Engineer: The site on this PadR N-terminal domain protein mixes aromatic rings and exposed backbone with charges of both signs, so a binder has to cover greasy surface without stranding polar groups.

The target is: MTEISSDILRGYTDLIILYILYETPSYGYEISKTITEISQEKLIMKETTLYSAFKRLEKSNYIESFKSEKEDRSRRTYYRITDNGKKYYLEKTKEWDLTKQIIEKFII

The starting minibinder is: SPSSSERRRELEEALDFLLDWYEDYFEELRRRGLPPSPADREAIRRRSIEVFLELFAAILADA

Analyst: It lays its first helix across the site, with the second alongside. Every structure and outcome here is a model's prediction, with no measurement behind it.

Engineer: Take E23D, in the first helix. Binder E23 forms a salt bridge with target R73.

Analyst: It is predicted to be tolerated, ranking about the same, and the baseline stays. The shorter acid still pairs with R73.

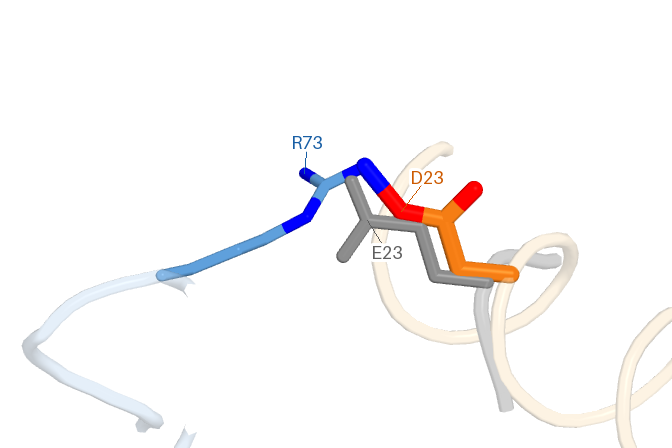
E23D beside target R73, with the old side chain gray, the new one orange and target residues blue. Dashes in these pictures mark polar contacts in a single prediction; only those that persist from model to model count as bonds in the text.

Engineer: What about F17A? That first-helix ring lies against target G28, E47, Y51 and F54.

Analyst: It ranks far worse, and no reliable complex emerges. A methyl group probably leaves the ring's space empty.

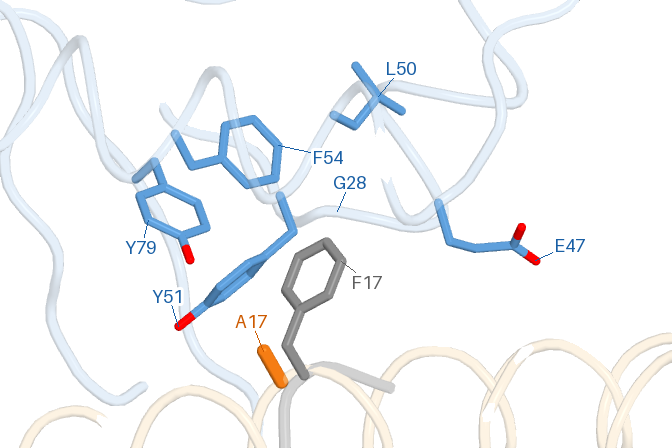
F17A among target G28, E47, Y51 and F54.

Engineer: And D24G? Binder D24 rests on target Y29 and pairs with R73 and R76.

Analyst: It is predicted to boost binding and becomes the baseline. Glycine only grazes target Y27, Y29 and R76, but binder F17 now reaches L50, and binder D20 meets R76 and hydrogen-bonds to the T77 backbone. Binder A14 loses its backbone hydrogen bond to Y51. Removing the side chain may let the helix settle differently.

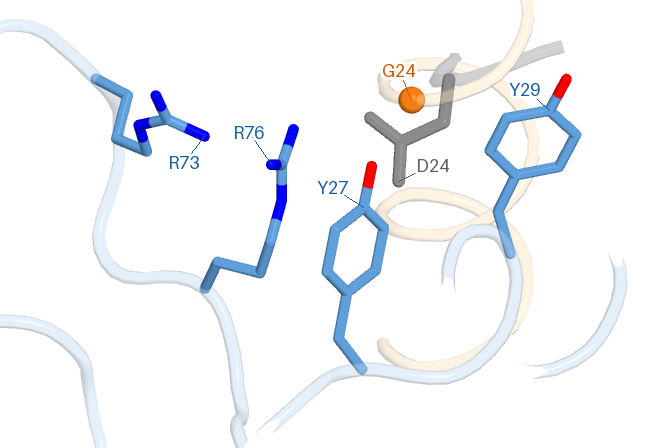
D24G near target Y27, Y29, R73 and R76.

Engineer: Then F17R, replacing the ring that touches target G28, E47, L50, Y51 and F54?

Analyst: That candidate is far less likely to bind, by the model, and has no dependable placement. Despite the nearby target E47, a flexible, charged chain seems a poor substitute in mostly nonpolar surroundings.

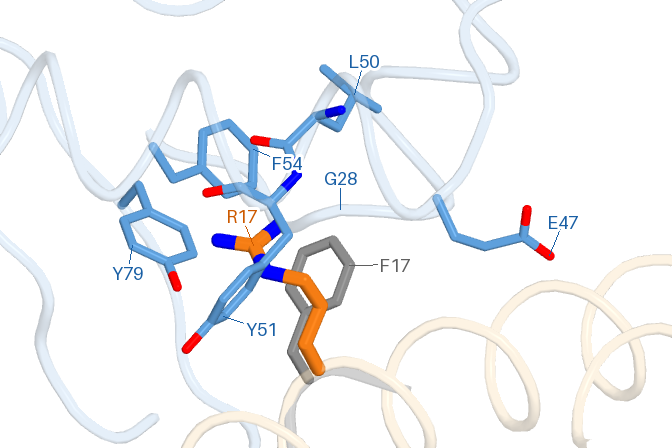
F17R laid onto the earlier design's pose, with target E47, L50, Y51 and F54.

Engineer: How does W21F fare? Binder W21, one turn along, covers target G28, Y29, S32, E47 and L50.

Analyst: It ranks worse. Phenylalanine misses L50, while binder F17 loses G28, L18 loses E47 and E27 loses R73. The smaller ring apparently fills the site less well and unsettles its neighbours.

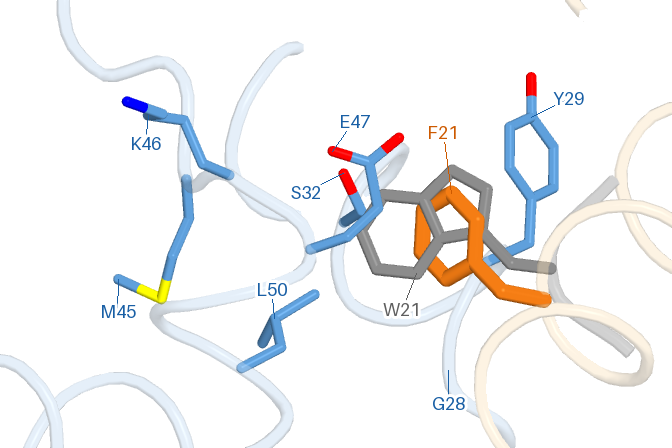
W21F with target G28, Y29, S32, E47 and L50.

Engineer: Consider Y25L with R47W, E54D and L55F in the second helix. Binder Y25 touches target Y29, binder R47 pairs with target E47, binder E54 meets T48, and binder L55 meets T48 and Y51.

Analyst: The set is predicted to diminish binding. L25 keeps Y29, but W47 only brushes target E47, and D54 and F55 make no lasting contact. Binder V51 also leaves E47. The second helix seems to lose its hold, though no single mutation can be blamed.

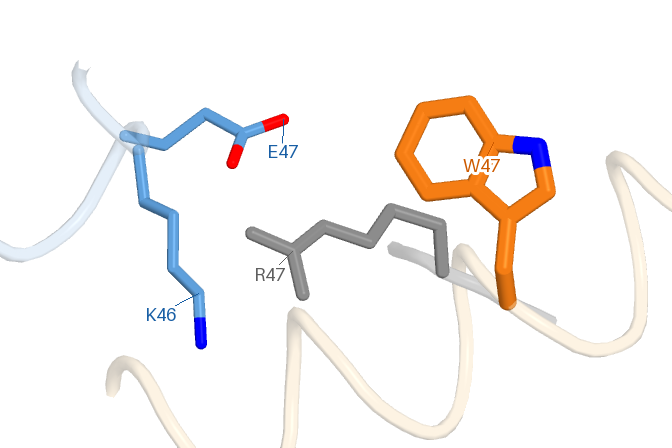
R47W beside target K46 and E47.

Engineer: What of F17L, D20Y, E23G and E27S together? Binder F17 fills its nonpolar patch, D20 holds target R76 and the T77 backbone, E23 pairs with R76, and E27 with R73 and R76.

Analyst: They are predicted to be severely damaging, leaving the binding mode uncertain. Losing the ring could matter, as could removing the acids facing those arginines.

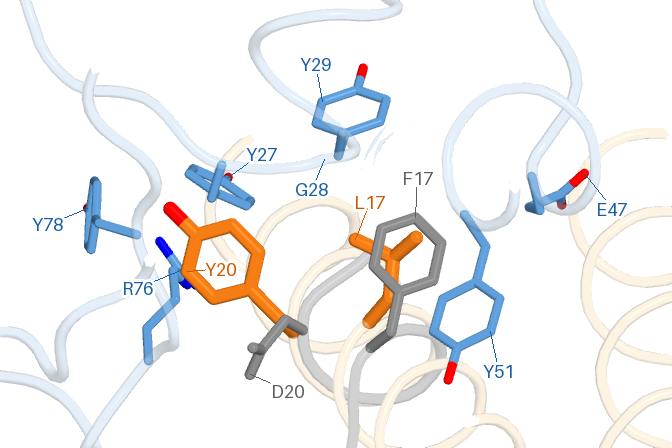
F17L and D20Y laid onto the earlier design's pose, near target E47, Y51 and R76.

Engineer: Suppose E23D goes into the G24 baseline, where binder E23 pairs with target R76.

Analyst: Here it ranks better and is carried forward. D23 scarcely reaches R76, binder E27 loses R73, and binder R32 approaches the like-charged target K33. Those contacts don't explain the gain, but a mutation's effect can evidently depend on its background.

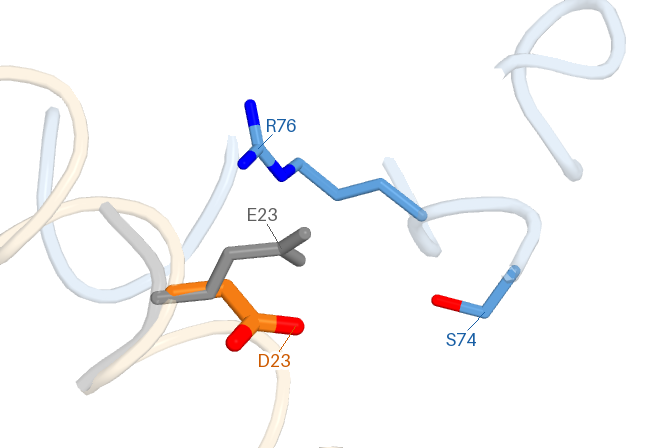
E23D near target S74 and R76.

Engineer: And A14Y, D20S, G24Y and E28V? Binder A14 touches target Y51, D20 holds R76 and the T77 backbone, G24 skims Y27, Y29 and R76, and E28 rests on Y29 while pairing with K33.

Analyst: By the model, this candidate is much less likely to bind, with no trustworthy arrangement. Tyrosines may crowd spots suited to small residues, and acids are lost too, so the causes can't be separated.

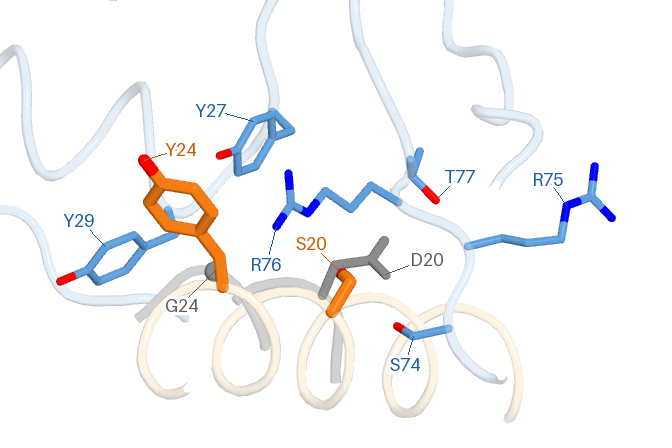
G24Y and D20S near target Y27, Y29, R76 and T77.

Engineer: What does V51R do? Binder V51, in the second helix, leans on target E47.

Analyst: It ranks worse. Arginine gains a salt bridge to E47 and touches T48, but also approaches target K46, while binder R30 nears target R73. Repulsion may outweigh the new pairing.

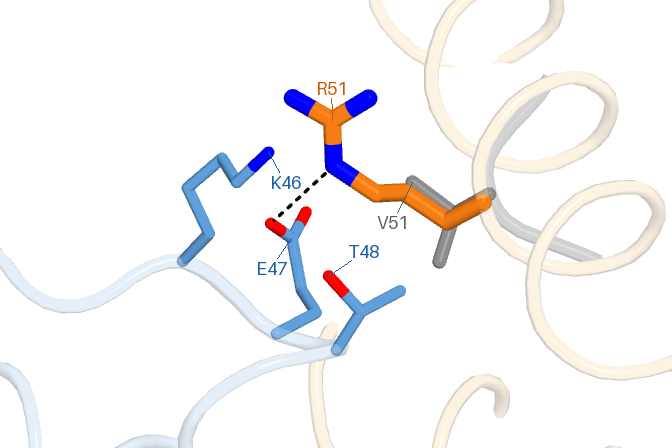
V51R with target K46, E47 and T48.

Engineer: Take W21F, E28K, V51I and L55F. Binder W21 spans target G28, Y29, S32, K46, E47 and L50, and E28 meets Y29 and K33. Binder V51 touches E47, and L55 touches T48 and Y51.

Analyst: The combination ranks far worse and cannot be placed with any assurance. W21F alone already ranked worse, and a lysine facing target K33 plausibly adds to the cost.

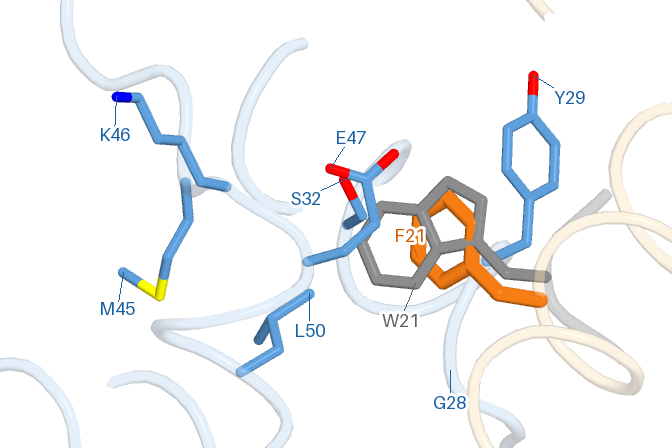
W21F among target G28, Y29, S32, K46, E47 and L50.

Engineer: How about Y22F? Binder Y22, in the first helix, lies against target E47 and hydrogen-bonds to it.

Analyst: The mutation is predicted to be damaging. Phenylalanine hardly meets E47, binder L18 loses that residue too, and W21 loses K46. The hydroxyl probably helps hold the glutamate against the binder.

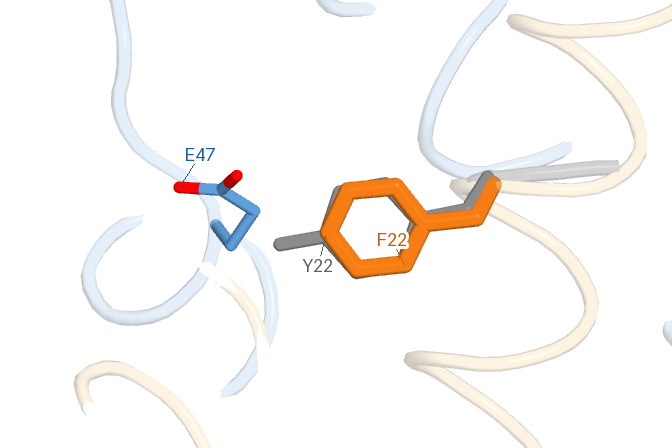
Y22F beside target E47.

Engineer: And W21L, where the indole stretches from target G28, Y29 and S32 to K46, E47 and L50?

Analyst: It is predicted to diminish binding sharply. Leucine keeps only G28, Y29 and E47. Binder F17 loses G28 and E47, and L55 loses Y51, although E10 gains a salt bridge to target K55. Hydrophobicity without the indole's breadth seems insufficient.

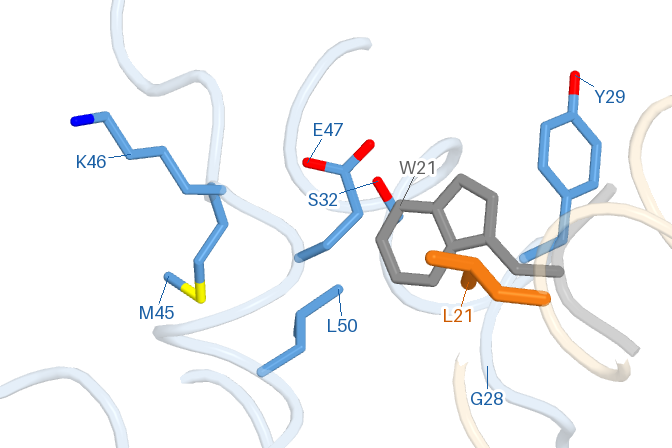
W21L among target G28, Y29, S32, K46, E47 and L50.

Engineer: What happens with L18Q? Binder L18 sits against target E47.

Analyst: It is less likely to bind, by the model. Glutamine makes only glancing contact, while binder W21 loses K46 and Y22 no longer nestles against E47. Even beside a charged residue, leucine may help by bracing the neighbouring rings.

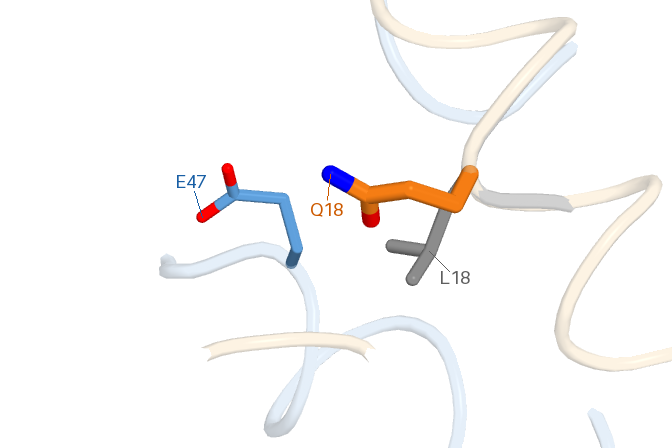
L18Q beside target E47.

Engineer: Consider F17Y, E28D, R30E and D62Q. Binder F17 touches target G28, E47, L50, Y51 and F54, and E28 meets Y29 and K33. Binder R30, in the first helix, and D62, near the chain's end, have no stable target contact.

Analyst: Together they are predicted to be advantageous and become the baseline. Y17 keeps its ring against E47, Y51 and F54 and hydrogen-bonds to the backbone of E47 and Y51. D28 retains the K33 salt bridge and adds a hydrogen bond to Y29. E30 and Q62 stay clear of the target, and binder R32 no longer crowds K33. The added hydrogen bonds may help, but no mutation is isolated.

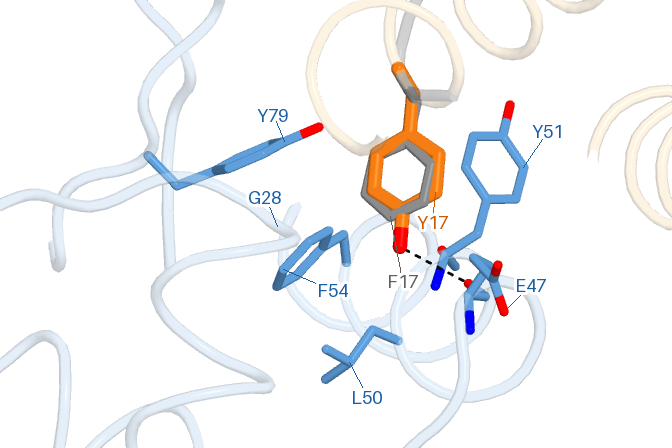
F17Y with target E47, L50, Y51 and F54.

Engineer: What about W21F in this baseline, with W21 still covering target G28, Y29, S32, K46, E47 and L50?

Analyst: It ranks far worse. Phenylalanine misses K46 and L50, and binder Y17 loses its hydrogen bond to the Y51 backbone, though D20 gains a salt bridge to R76. Tryptophan may help position Y17 as well as fill its own site.

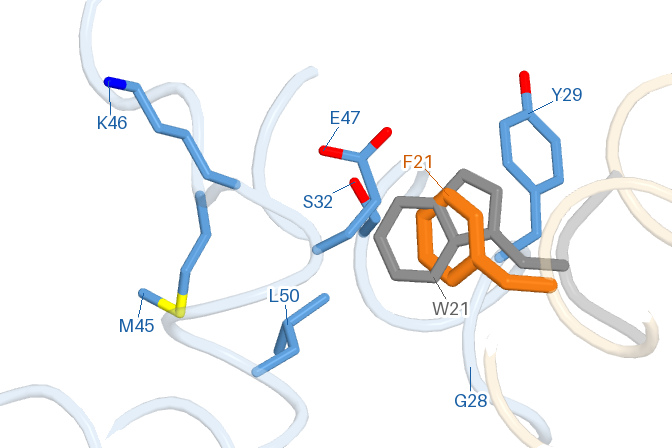
W21F with target S32, K46, E47 and L50.

Engineer: And A58Q? Binder A58, in the second helix, has no persistent target contact.

Analyst: It is predicted to be tolerated, with no real change in rank, so the baseline stands. Glutamine just brushes target S52, and binder D23 loses the R76 salt bridge it makes in this baseline. The position appears peripheral.

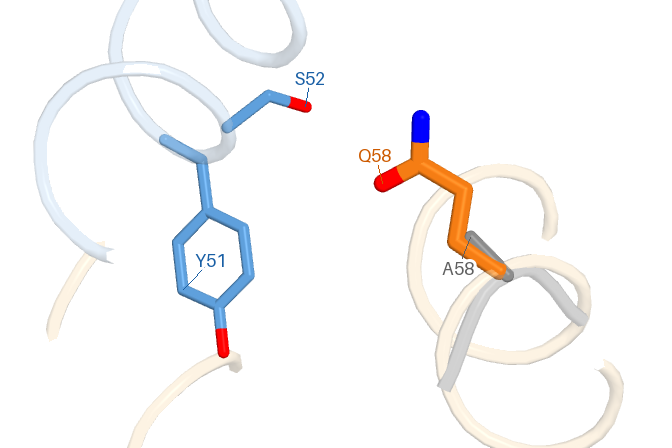
A58Q near target Y51 and S52.

Engineer: Which design is best overall?

Analyst: The one carrying F17Y, E23D, D24G, E28D, R30E and D62Q. It ranks far better than the start, and its predicted interface is confident.

Its sequence is: SPSSSERRRELEEALDYLLDWYDGYFEDLERRGLPPSPADREAIRRRSIEVFLELFAAILAQA

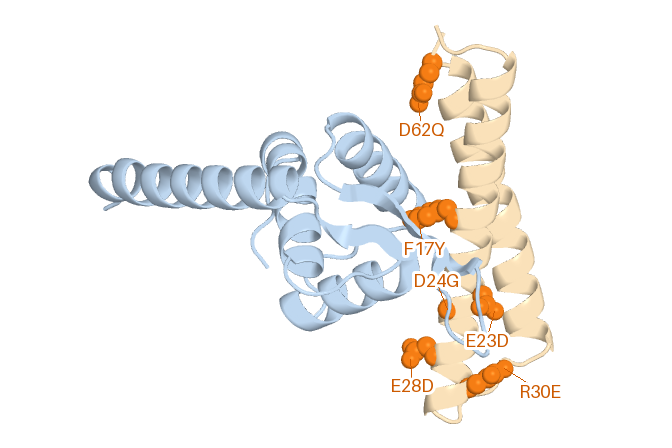
The whole final complex, with the target pale blue, the binder pale orange and side chains that differ from the start as orange spheres.

Engineer: So what does this target want from a binder?

Analyst: The predictions favor an aromatic core: phenylalanine or tyrosine at binder position 17, against target Y51 and F54, and tryptophan at 21, reaching from Y29 to L50. Around target E47 they favor binder L18, the Y22 hydroxyl and V51 over the alternatives tried. Binder R47 pairs with that glutamate, and E54 and L55 cover T48, though these were only changed in groups.

At the edges, the best design keeps glycine at 24 and sets acids against the target's bases: binder E13 by K55, D20, D23 and E27 by R76, and D28 by K33. The predictions argue against shrinking either core ring, putting a charge at 17, or reaching for a salt bridge with an arginine that also approaches target K46.